Scientist: The target is a DUF6416 domain-containing protein from Actinoallomurus, possibly just one domain of it: MILTDDDPMWSRESGGHEGPDWGPDDRELAATQDQLPMGTYLIHKVLVDHPGQMLSVPELIELTGKRFKNAQAVAGTLQGYSAWCKQHDRILPFSWWAGRNGQPTQYAMKPRVAALFRDARNDG

The starting nanobody, numbered sequentially along the chain, is: QVQLVESGGGLVQPGRSLRLSCAASGYTLSNFDLAWYRQAPGKQRELVASIDTDGSTKYADSVKGRFTISRDNGKNTVYLQMNSLKPEDTAVYYCNVIPPAYWGQGTQVTVSS

Predicted starting complex, target first:
């Protein structure tokens, strides 16, 4: 499922976002994405390259070239995201839906935020 | 290997209290924002409470004033104090880091007369 920036699903996210959101004036901050630890960056790159697309943990593992053995490995790498966001006084640049019991969590980055990070890439 | 173990659930009468605990291994919880979620049968898992690394808290409107999330980084543990319980609080409760990627078994809370 691919979400536009104004999809009602964004208001139904599982939450936990606290603080300033990533905005159009944040290009220099977004360029610091190249400072993310490698494992974190692999997840980030997938989200940036699939704007608005809701991706489960198994799909994230597949799209990173199976660099992570399982959901626990993905969980272990997300610390770098939290530290980076706290350093720059920004919330996480994506949303998640925890799903029903037994269902994997899904993640998505708003197209406007993905575009910010895509435009801030060094080759871009 | 990360592991999250929720405990402290049970069957209680309306108006009573419970305290949930969550022990983690493979995570250093002091590095994460933390949350409690709950899931009732046939419903989506919903955020109940969160606490950031600085200790700031947020609550779902349905539990505000009744529930208190806290963390003990020295014990690598997060807690949920649940007061004035209502039948609508009946659910399986899960702890996690934010953002979540792996889920434990949860602990059942049932509020019934």
């Amino acid at each position: 499922m691919i979400l536009t920036d104004d999809d009602p699903m964004w208001s139904r996210e599982s939450g936990g976002h606290e603080g300033p959101d990533w905005g159009p004036d944040d290009r220099e901050l977004a360029a610091t994405q190249d400072q993310l630890p490698m494992g974190t960056y692999l997840i980030h790159k997938v989200l940036v390259d699939h704007p608005g697309q809701m991706l489960s943990v198994p799909e994230l593992i597949e799209l990173t070239g199976k660099r992570f053995k399982n959901a626990q490995a993905v969980a272990g790498t997300l610390q770098g995201y939290s530290a980076w966001c706290k350093q720059h006084d920004r919330i996480l640049p994506f949303s998640w839906w925890a799903g029903r019991n037994g269902q994997p969590t899904q993640y998505a980055m708003k197209p406007r935020v993905a575009a910010l990070f895509r435009d801030a890439r060094n080759d871009g | 290997q990360v592991q999250l173990v929720e405990s402290g659930g049970g069957l209680v009468q309306p108006g009573r209290s419970l305290r949930l605990s969550c022990a983690a291994s493979g995570y250093t919880l002091s590095n994460f924002d933390l949350a409690w979620y709950r899931q009732a049968p046939g419903k989506q898992r919903e955020l109940v409470a969160s606490i950031d690394t600085d200790g700031s808290t947020k609550y779902a409107d349905s539990v505000k004033g009744r529930f208190t999330i806290s963390r003990d980084n020295g014990k690598n543990t997060v807690y949920l104090q649940m007061n004035s319980l209502k039948p609508e609080d009946t659910a399986v409760y899960y702890c996690n880091v934010i953002p979540p990627a792996y889920w434990g078994q949860g602990t059942q809370v049932t509020v019934s007369s």

Colleague: The structures and binding effects here, however plausible, are all computed rather than measured.

Scientist: After Thr28Glu/Pro99Lys, does the binder hold the target more or less tightly?

Colleague: Far less tightly, the prediction says. The binder's Thr28, in CDR1, has no steady contact, but Pro99, in CDR3, nestles against the target's Leu78, Leu92, Phe94 and Trp96. The variant finds no reliable pose. I suspect the charge placed in that hydrophobic patch, though this pair cannot separate the two mutations.

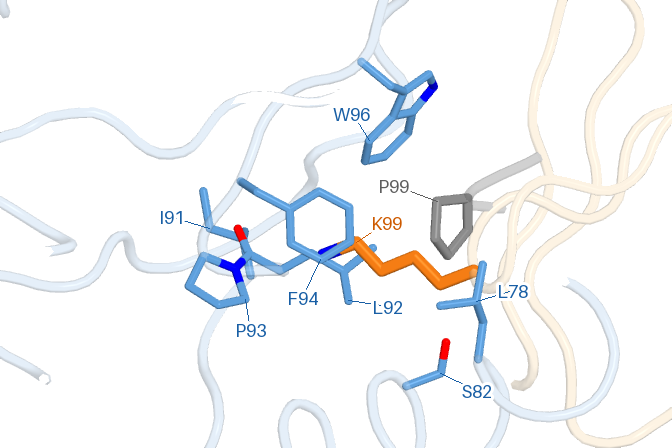
Pro99Lys laid onto the earlier pose near target Leu78, Leu92, Phe94 and Trp96, with the old side chain gray, the new one orange and target residues blue. The close-ups each come from a single predicted structure, whose polar contacts are dashed; the text goes by what most predictions agree on, which may be fewer bonds.

Scientist: Is Ile98Leu/Pro100Leu a stronger binder than the current lead?

Colleague: No, it is predicted to be much weaker. Both original CDR3 residues lean on the target's Trp96, and the backbone of Pro100 hydrogen-bonds to target Tyr107. The leucines keep the loop hydrophobic, yet no convincing complex emerges. Either mutation could be responsible.

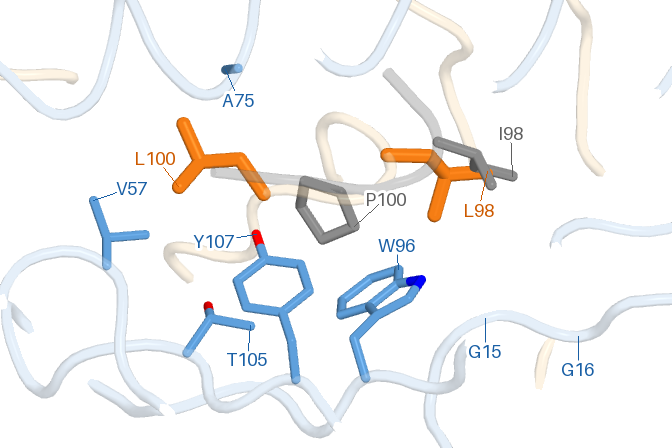
Ile98Leu/Pro100Leu with target Gly16, Trp96, Thr105 and Tyr107.

Scientist: Is binding preserved, improved or reduced following Pro99Phe?

Colleague: Sharply reduced, as modelled. Phenylalanine might seem suited to the target's leucines and aromatic rings around binder position 99, but the pose becomes uncertain. Hydrophobicity alone is evidently insufficient. The site probably needs proline's compact shape, its restraint on the backbone, or both.

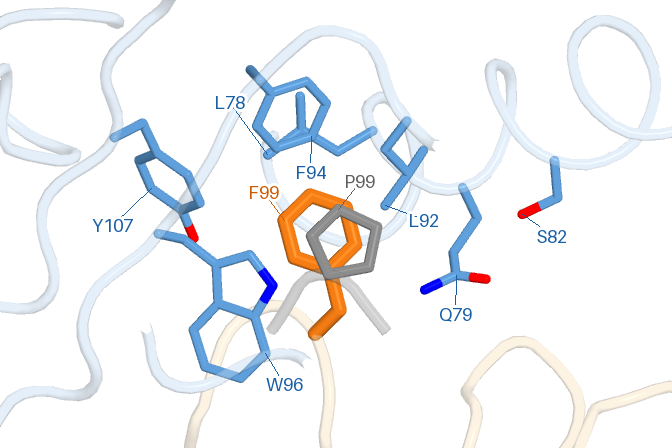
Pro99Phe with target Leu78, Leu92, Phe94 and Trp96.

Scientist: I only have budget for variants that improve binding. Does Pro100Met qualify?

Colleague: It doesn't; predicted binding drops steeply. Methionine could in principle cover the target's Trp96 as proline does, but no dependable pose remains. Consecutive prolines limit a loop's motion, so a flexible replacement may leave CDR3 less ready to fit.

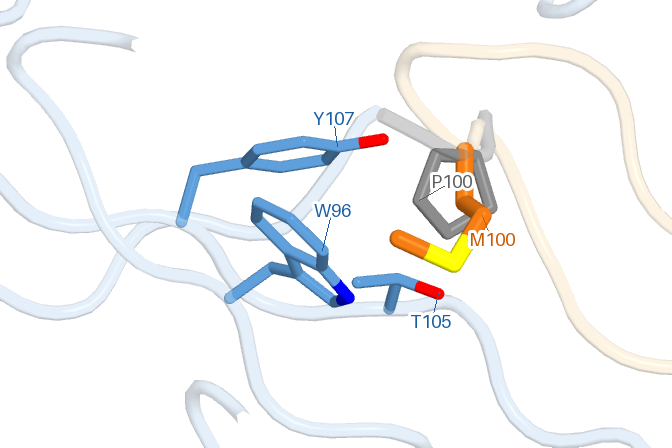
Pro100Met with target Trp96, Thr105 and Tyr107.

Scientist: Does Pro100Thr make binding tighter or looser?

Colleague: Much looser, in the prediction. Threonine is closer to proline in size, and its branching restricts the backbone somewhat, yet the placement against target Trp96 and Tyr107 can no longer be trusted. That suggests the ring itself matters.

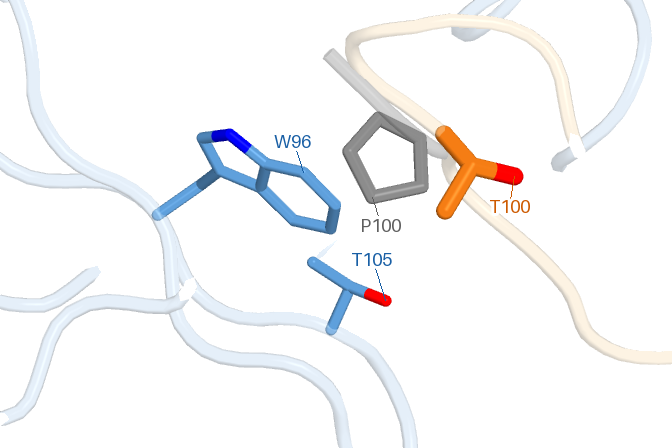
Pro100Thr with target Trp96 and Thr105.

Scientist: Is Tyr102Pro stronger than the current lead?

Colleague: No, it is computed to be far weaker. The binder's Tyr102, at the end of CDR3, rests against Gln72 on a target helix. Proline removes both the aromatic surface and a backbone NH, and may bend the loop where it rejoins the framework. No clear binding mode survives.

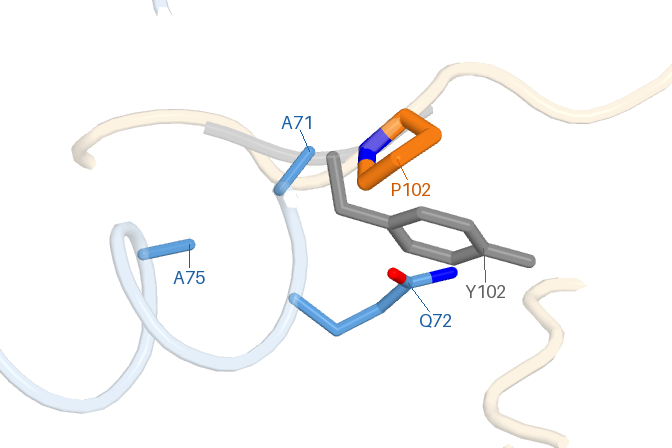
Tyr102Pro with target Ala71, Gln72 and Ala75.

Scientist: What happens to binding following Lys58Gly/Ile98Trp?

Colleague: It is predicted to fall a long way. The binder's Lys58, in CDR2, only grazes target Glu18, while Ile98 lies against target Trp96. The variant has no settled pose. Tryptophan could crowd the interface, or glycine could loosen the binder's strand; the pair leaves that open.

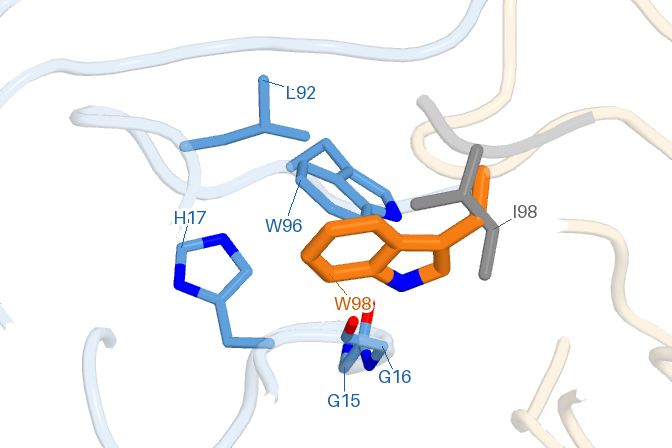
Ile98Trp laid onto the earlier pose near target Gly15, Gly16, His17 and Trp96.

Scientist: Does Phe32Asn/Pro100Ile earn a place in my budget?

Colleague: It doesn't; expected binding goes down heavily, with no credible pose. In CDR1, asparagine takes away the ring that lies against the target's Gln79. In CDR3, isoleucine replaces the proline beside target Trp96. The single mutations at position 100 suggest that losing proline could suffice, so we learn little about Phe32.

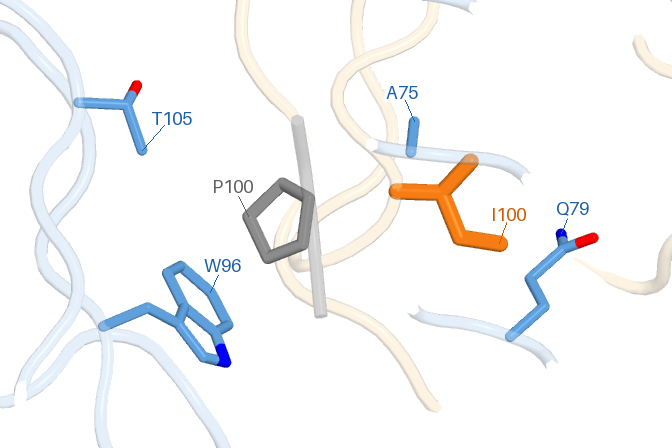
Pro100Ile with target Ala75, Gln79, Trp96 and Thr105.

Scientist: With Pro99Lys alone, does the binder hold on more or less tightly?

Colleague: Far less tightly, the modelling suggests. The pose is again unresolved, so this mutation does the damage without needing Thr28Glu. Burying a charge among target Leu78, Leu92, Phe94 and Trp96 should be costly, but since phenylalanine also fares badly, losing proline's shape is the likelier common cause.

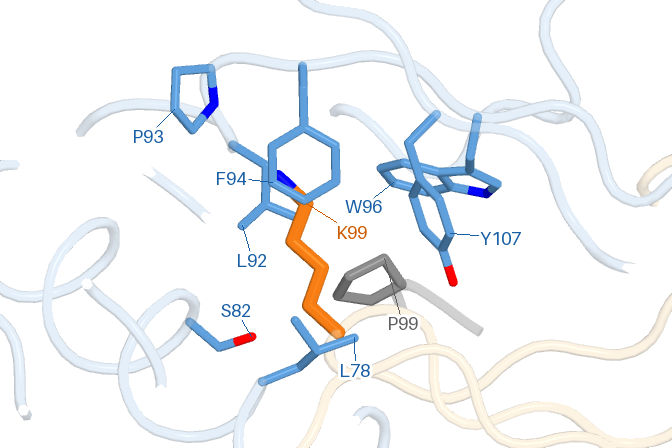
Pro99Lys laid onto the earlier pose near target Leu78, Leu92, Phe94 and Trp96.

Scientist: Is Asn31Asp a stronger binder than the current lead?

Colleague: No, the two are predicted to be about equivalent. The binder's Asn31, in CDR1, just brushes target Gln79, whereas the aspartate variant makes a backbone hydrogen bond to it. Framework Gln44 also gains a hydrogen bond to the backbone of target Arg12. Such bonds may merely replace bonds to water. The lead keeps Asn31.

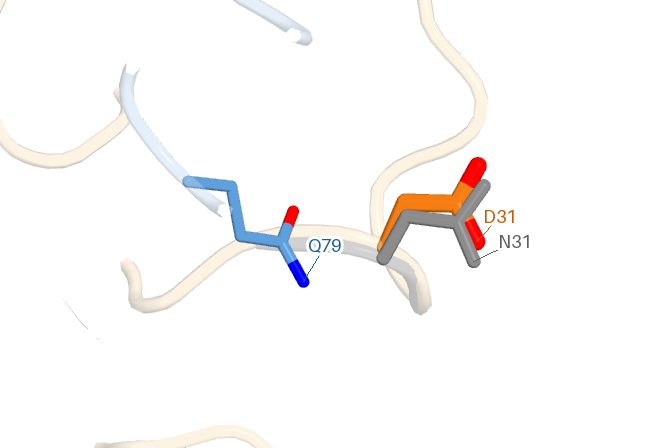
Asn31Asp beside target Gln79, with the old binder laid onto the new pose.

Scientist: Is binding preserved, improved or reduced following Asn31Tyr?

Colleague: Preserved, by the prediction. Tyrosine turns the glancing touch on target Gln79 into real packing, without a clear benefit. With amide, acidic and aromatic side chains all comparable, this looks like a tolerant position at the rim. The lead stays as it is.

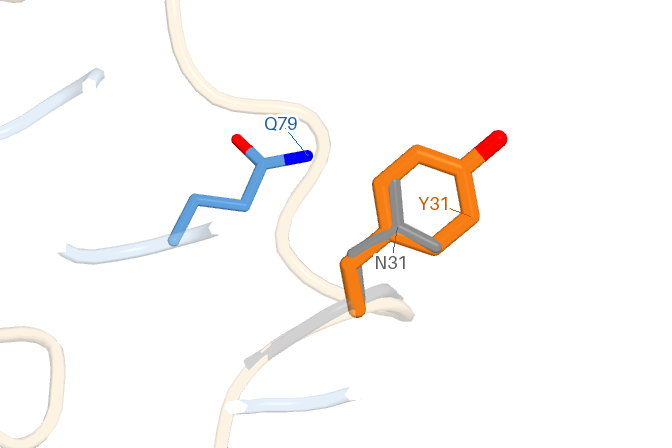
Asn31Tyr beside target Gln79.

Scientist: On the same budget, does Asp54Tyr qualify?

Colleague: It qualifies; predicted binding goes up, and this becomes the current lead. The binder's Asp54, in CDR2, forms a salt bridge with target Lys86, while tyrosine makes no lasting contact. Elsewhere, binder Gln44 now meets target Arg100, and binder Ile98 meets target Gly16. Giving up the bridge may let the binder settle differently, but the contacts at position 54 don't explain the gain.

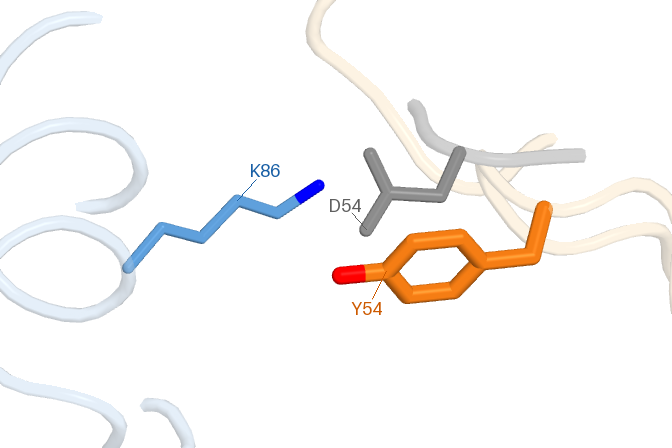
Asp54Tyr with target Lys86.

Scientist: On top of Asp54Tyr, does Thr28Leu/Tyr102Pro tighten or loosen binding?

Colleague: It loosens it greatly, as computed. The binder's Thr28 only skims target Gln79 in this lead, while Tyr102 still lies against target Gln72. The variant cannot be placed with confidence. Tyr102Pro alone has the same effect on the starting design, making it the likelier cause.

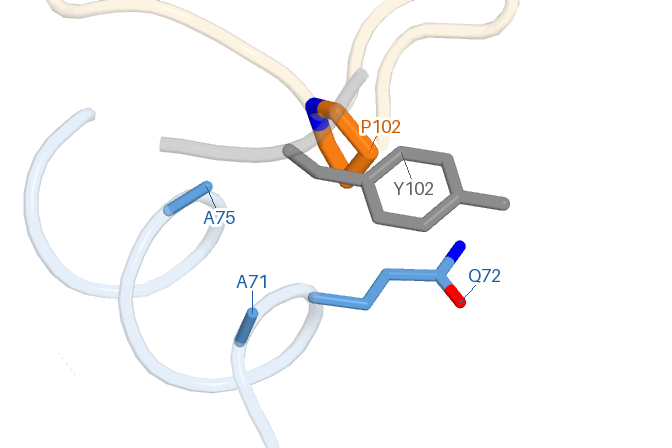
Tyr102Pro with target Ala71, Gln72 and Ala75.

Scientist: Is Pro100Gly stronger than the current lead?

Colleague: No, it is expected to be far weaker, with no trustworthy pose. Glycine keeps the carbonyl that could bond to target Tyr107, but offers no side chain for target Trp96 and frees the backbone. Since even the smallest residue fares poorly, crowding seems an unlikely general explanation at this position.

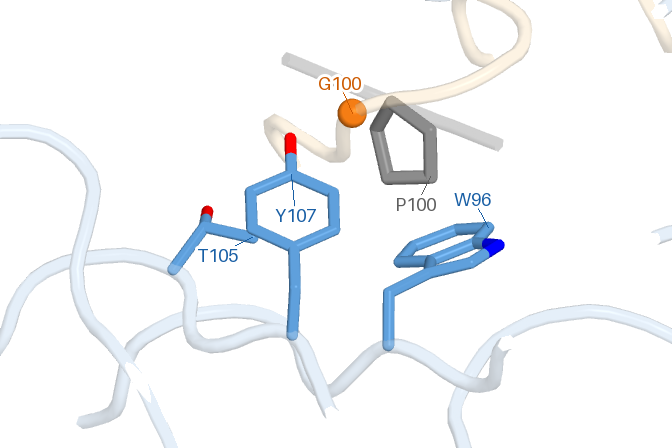
Pro100Gly with target Trp96, Thr105 and Tyr107.

Scientist: Where does binding go following Ile98Leu/Ala101Leu?

Colleague: It improves in the prediction, and both mutations join Asp54Tyr in the current lead. In CDR3, Ala101 touches the target's Val74 and Ala75. Leucine keeps those and reaches Val57 and Ala71, while its backbone hydrogen-bonds with target Thr105. Binder Leu98 only brushes target Gly16, Gln79 and Trp96, a lighter contact than isoleucine's.

The pose also shifts. Binder Phe32 gains target Ala75 and Gly76, and binder Asp33 gains a backbone hydrogen bond to target Gln79. The binder's Gln44, Lys58 and Tyr102 lose their packing on target Arg100, Glu18 and Gln72, respectively. Filling the hydrophobic space around position 101 is a plausible reason for the gain, but neither mutation is tested alone.

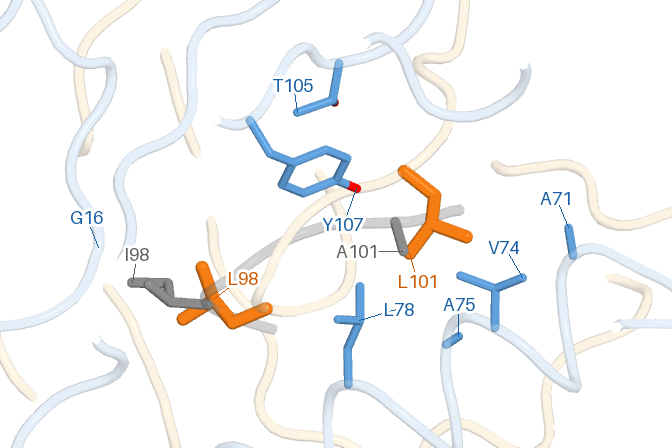
Ile98Leu/Ala101Leu with target Gly16, Ala71, Val74, Ala75 and Thr105.

Scientist: Is Pro99Trp/Pro100Val worth my budget?

Colleague: It isn't; modelled binding falls drastically. In this lead, Pro99 still occupies the target's hydrophobic patch, and Pro100 lies on target Trp96 with backbone hydrogen bonds to Thr105 and Tyr107. Replacing both leaves no reliable pose, in keeping with the single mutations at either position.

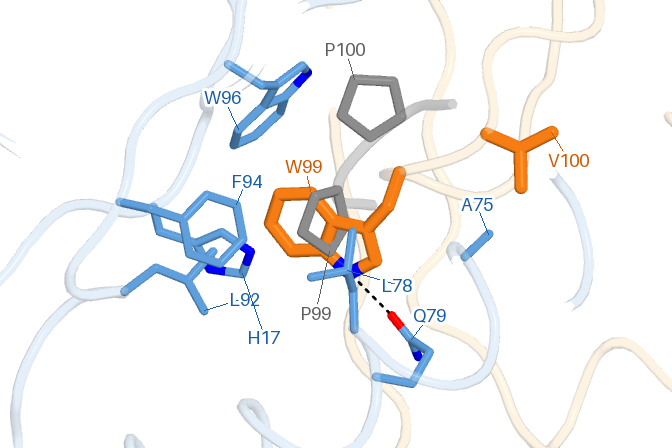
Pro99Trp/Pro100Val with target Leu78, Leu92, Phe94 and Trp96.

Scientist: After Asp33His, is the hold tighter or looser?

Colleague: Far looser, according to the prediction. The binder's Asp33, in CDR1, hydrogen-bonds to target Gln79 through both backbone and side chain. With histidine, the complex is poorly defined. A bulkier, mostly neutral ring probably cannot reproduce the carboxylate's bonding geometry.

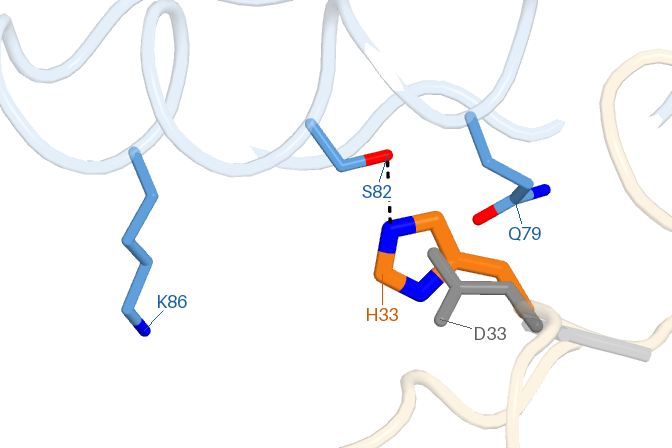
Asp33His with target Gln79, Ser82 and Lys86.

Scientist: Which design comes out best overall?

Colleague: The one carrying Asp54Tyr/Ile98Leu/Ala101Leu. It is predicted to bind far better than the start, though its modelled interface is only moderately certain. Its sequence is: QVQLVESGGGLVQPGRSLRLSCAASGYTLSNFDLAWYRQAPGKQRELVASIDTYGSTKYADSVKGRFTISRDNGKNTVYLQMNSLKPEDTAVYYCNVLPPLYWGQGTQVTVSS

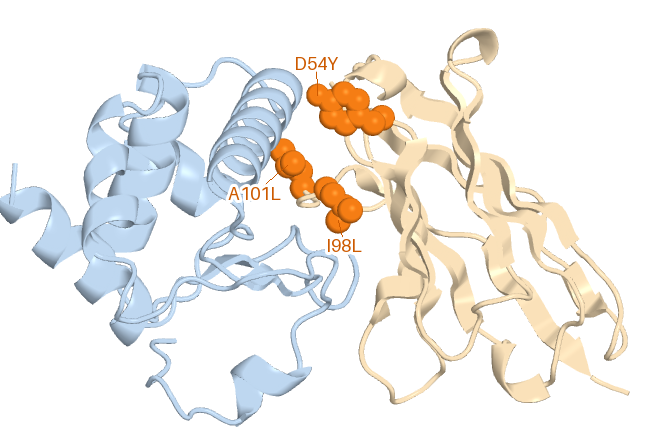
The whole final complex, with the target pale blue, the binder pale orange and side chains that differ from the start as orange spheres.

Scientist: So what does this target want from a binder?

Colleague: The predictions favor a rigid, hydrophobic CDR3. Binder Pro99 fits against target Leu78, Leu92, Phe94 and Trp96, while Pro100 covers Trp96 and presents its backbone to Thr105 and Tyr107. They also favor leucine at 101, reaching target Val57, Ala71, Val74 and Ala75, at least when paired with Leu98. Binder Tyr102 ends up against target Val57, Ala71 and Pro104.

In CDR1, the best model has Tyr27 and Phe32 lying on the target helix around Ala75, and Asp33 bonding to Gln79. The framework contributes too, with Tyr37 and Leu47 meeting the target's Ser14 to Gly16 loop, and Arg45 and Trp103 meeting its Ala98, though none of those four binder residues is varied. Binder position 31 looks permissive, and tyrosine is favored over aspartate at 54 despite the lost salt bridge.

The predictions argue against replacing either CDR3 proline, even with another hydrophobic residue, and against proline at 102 or histidine at 33.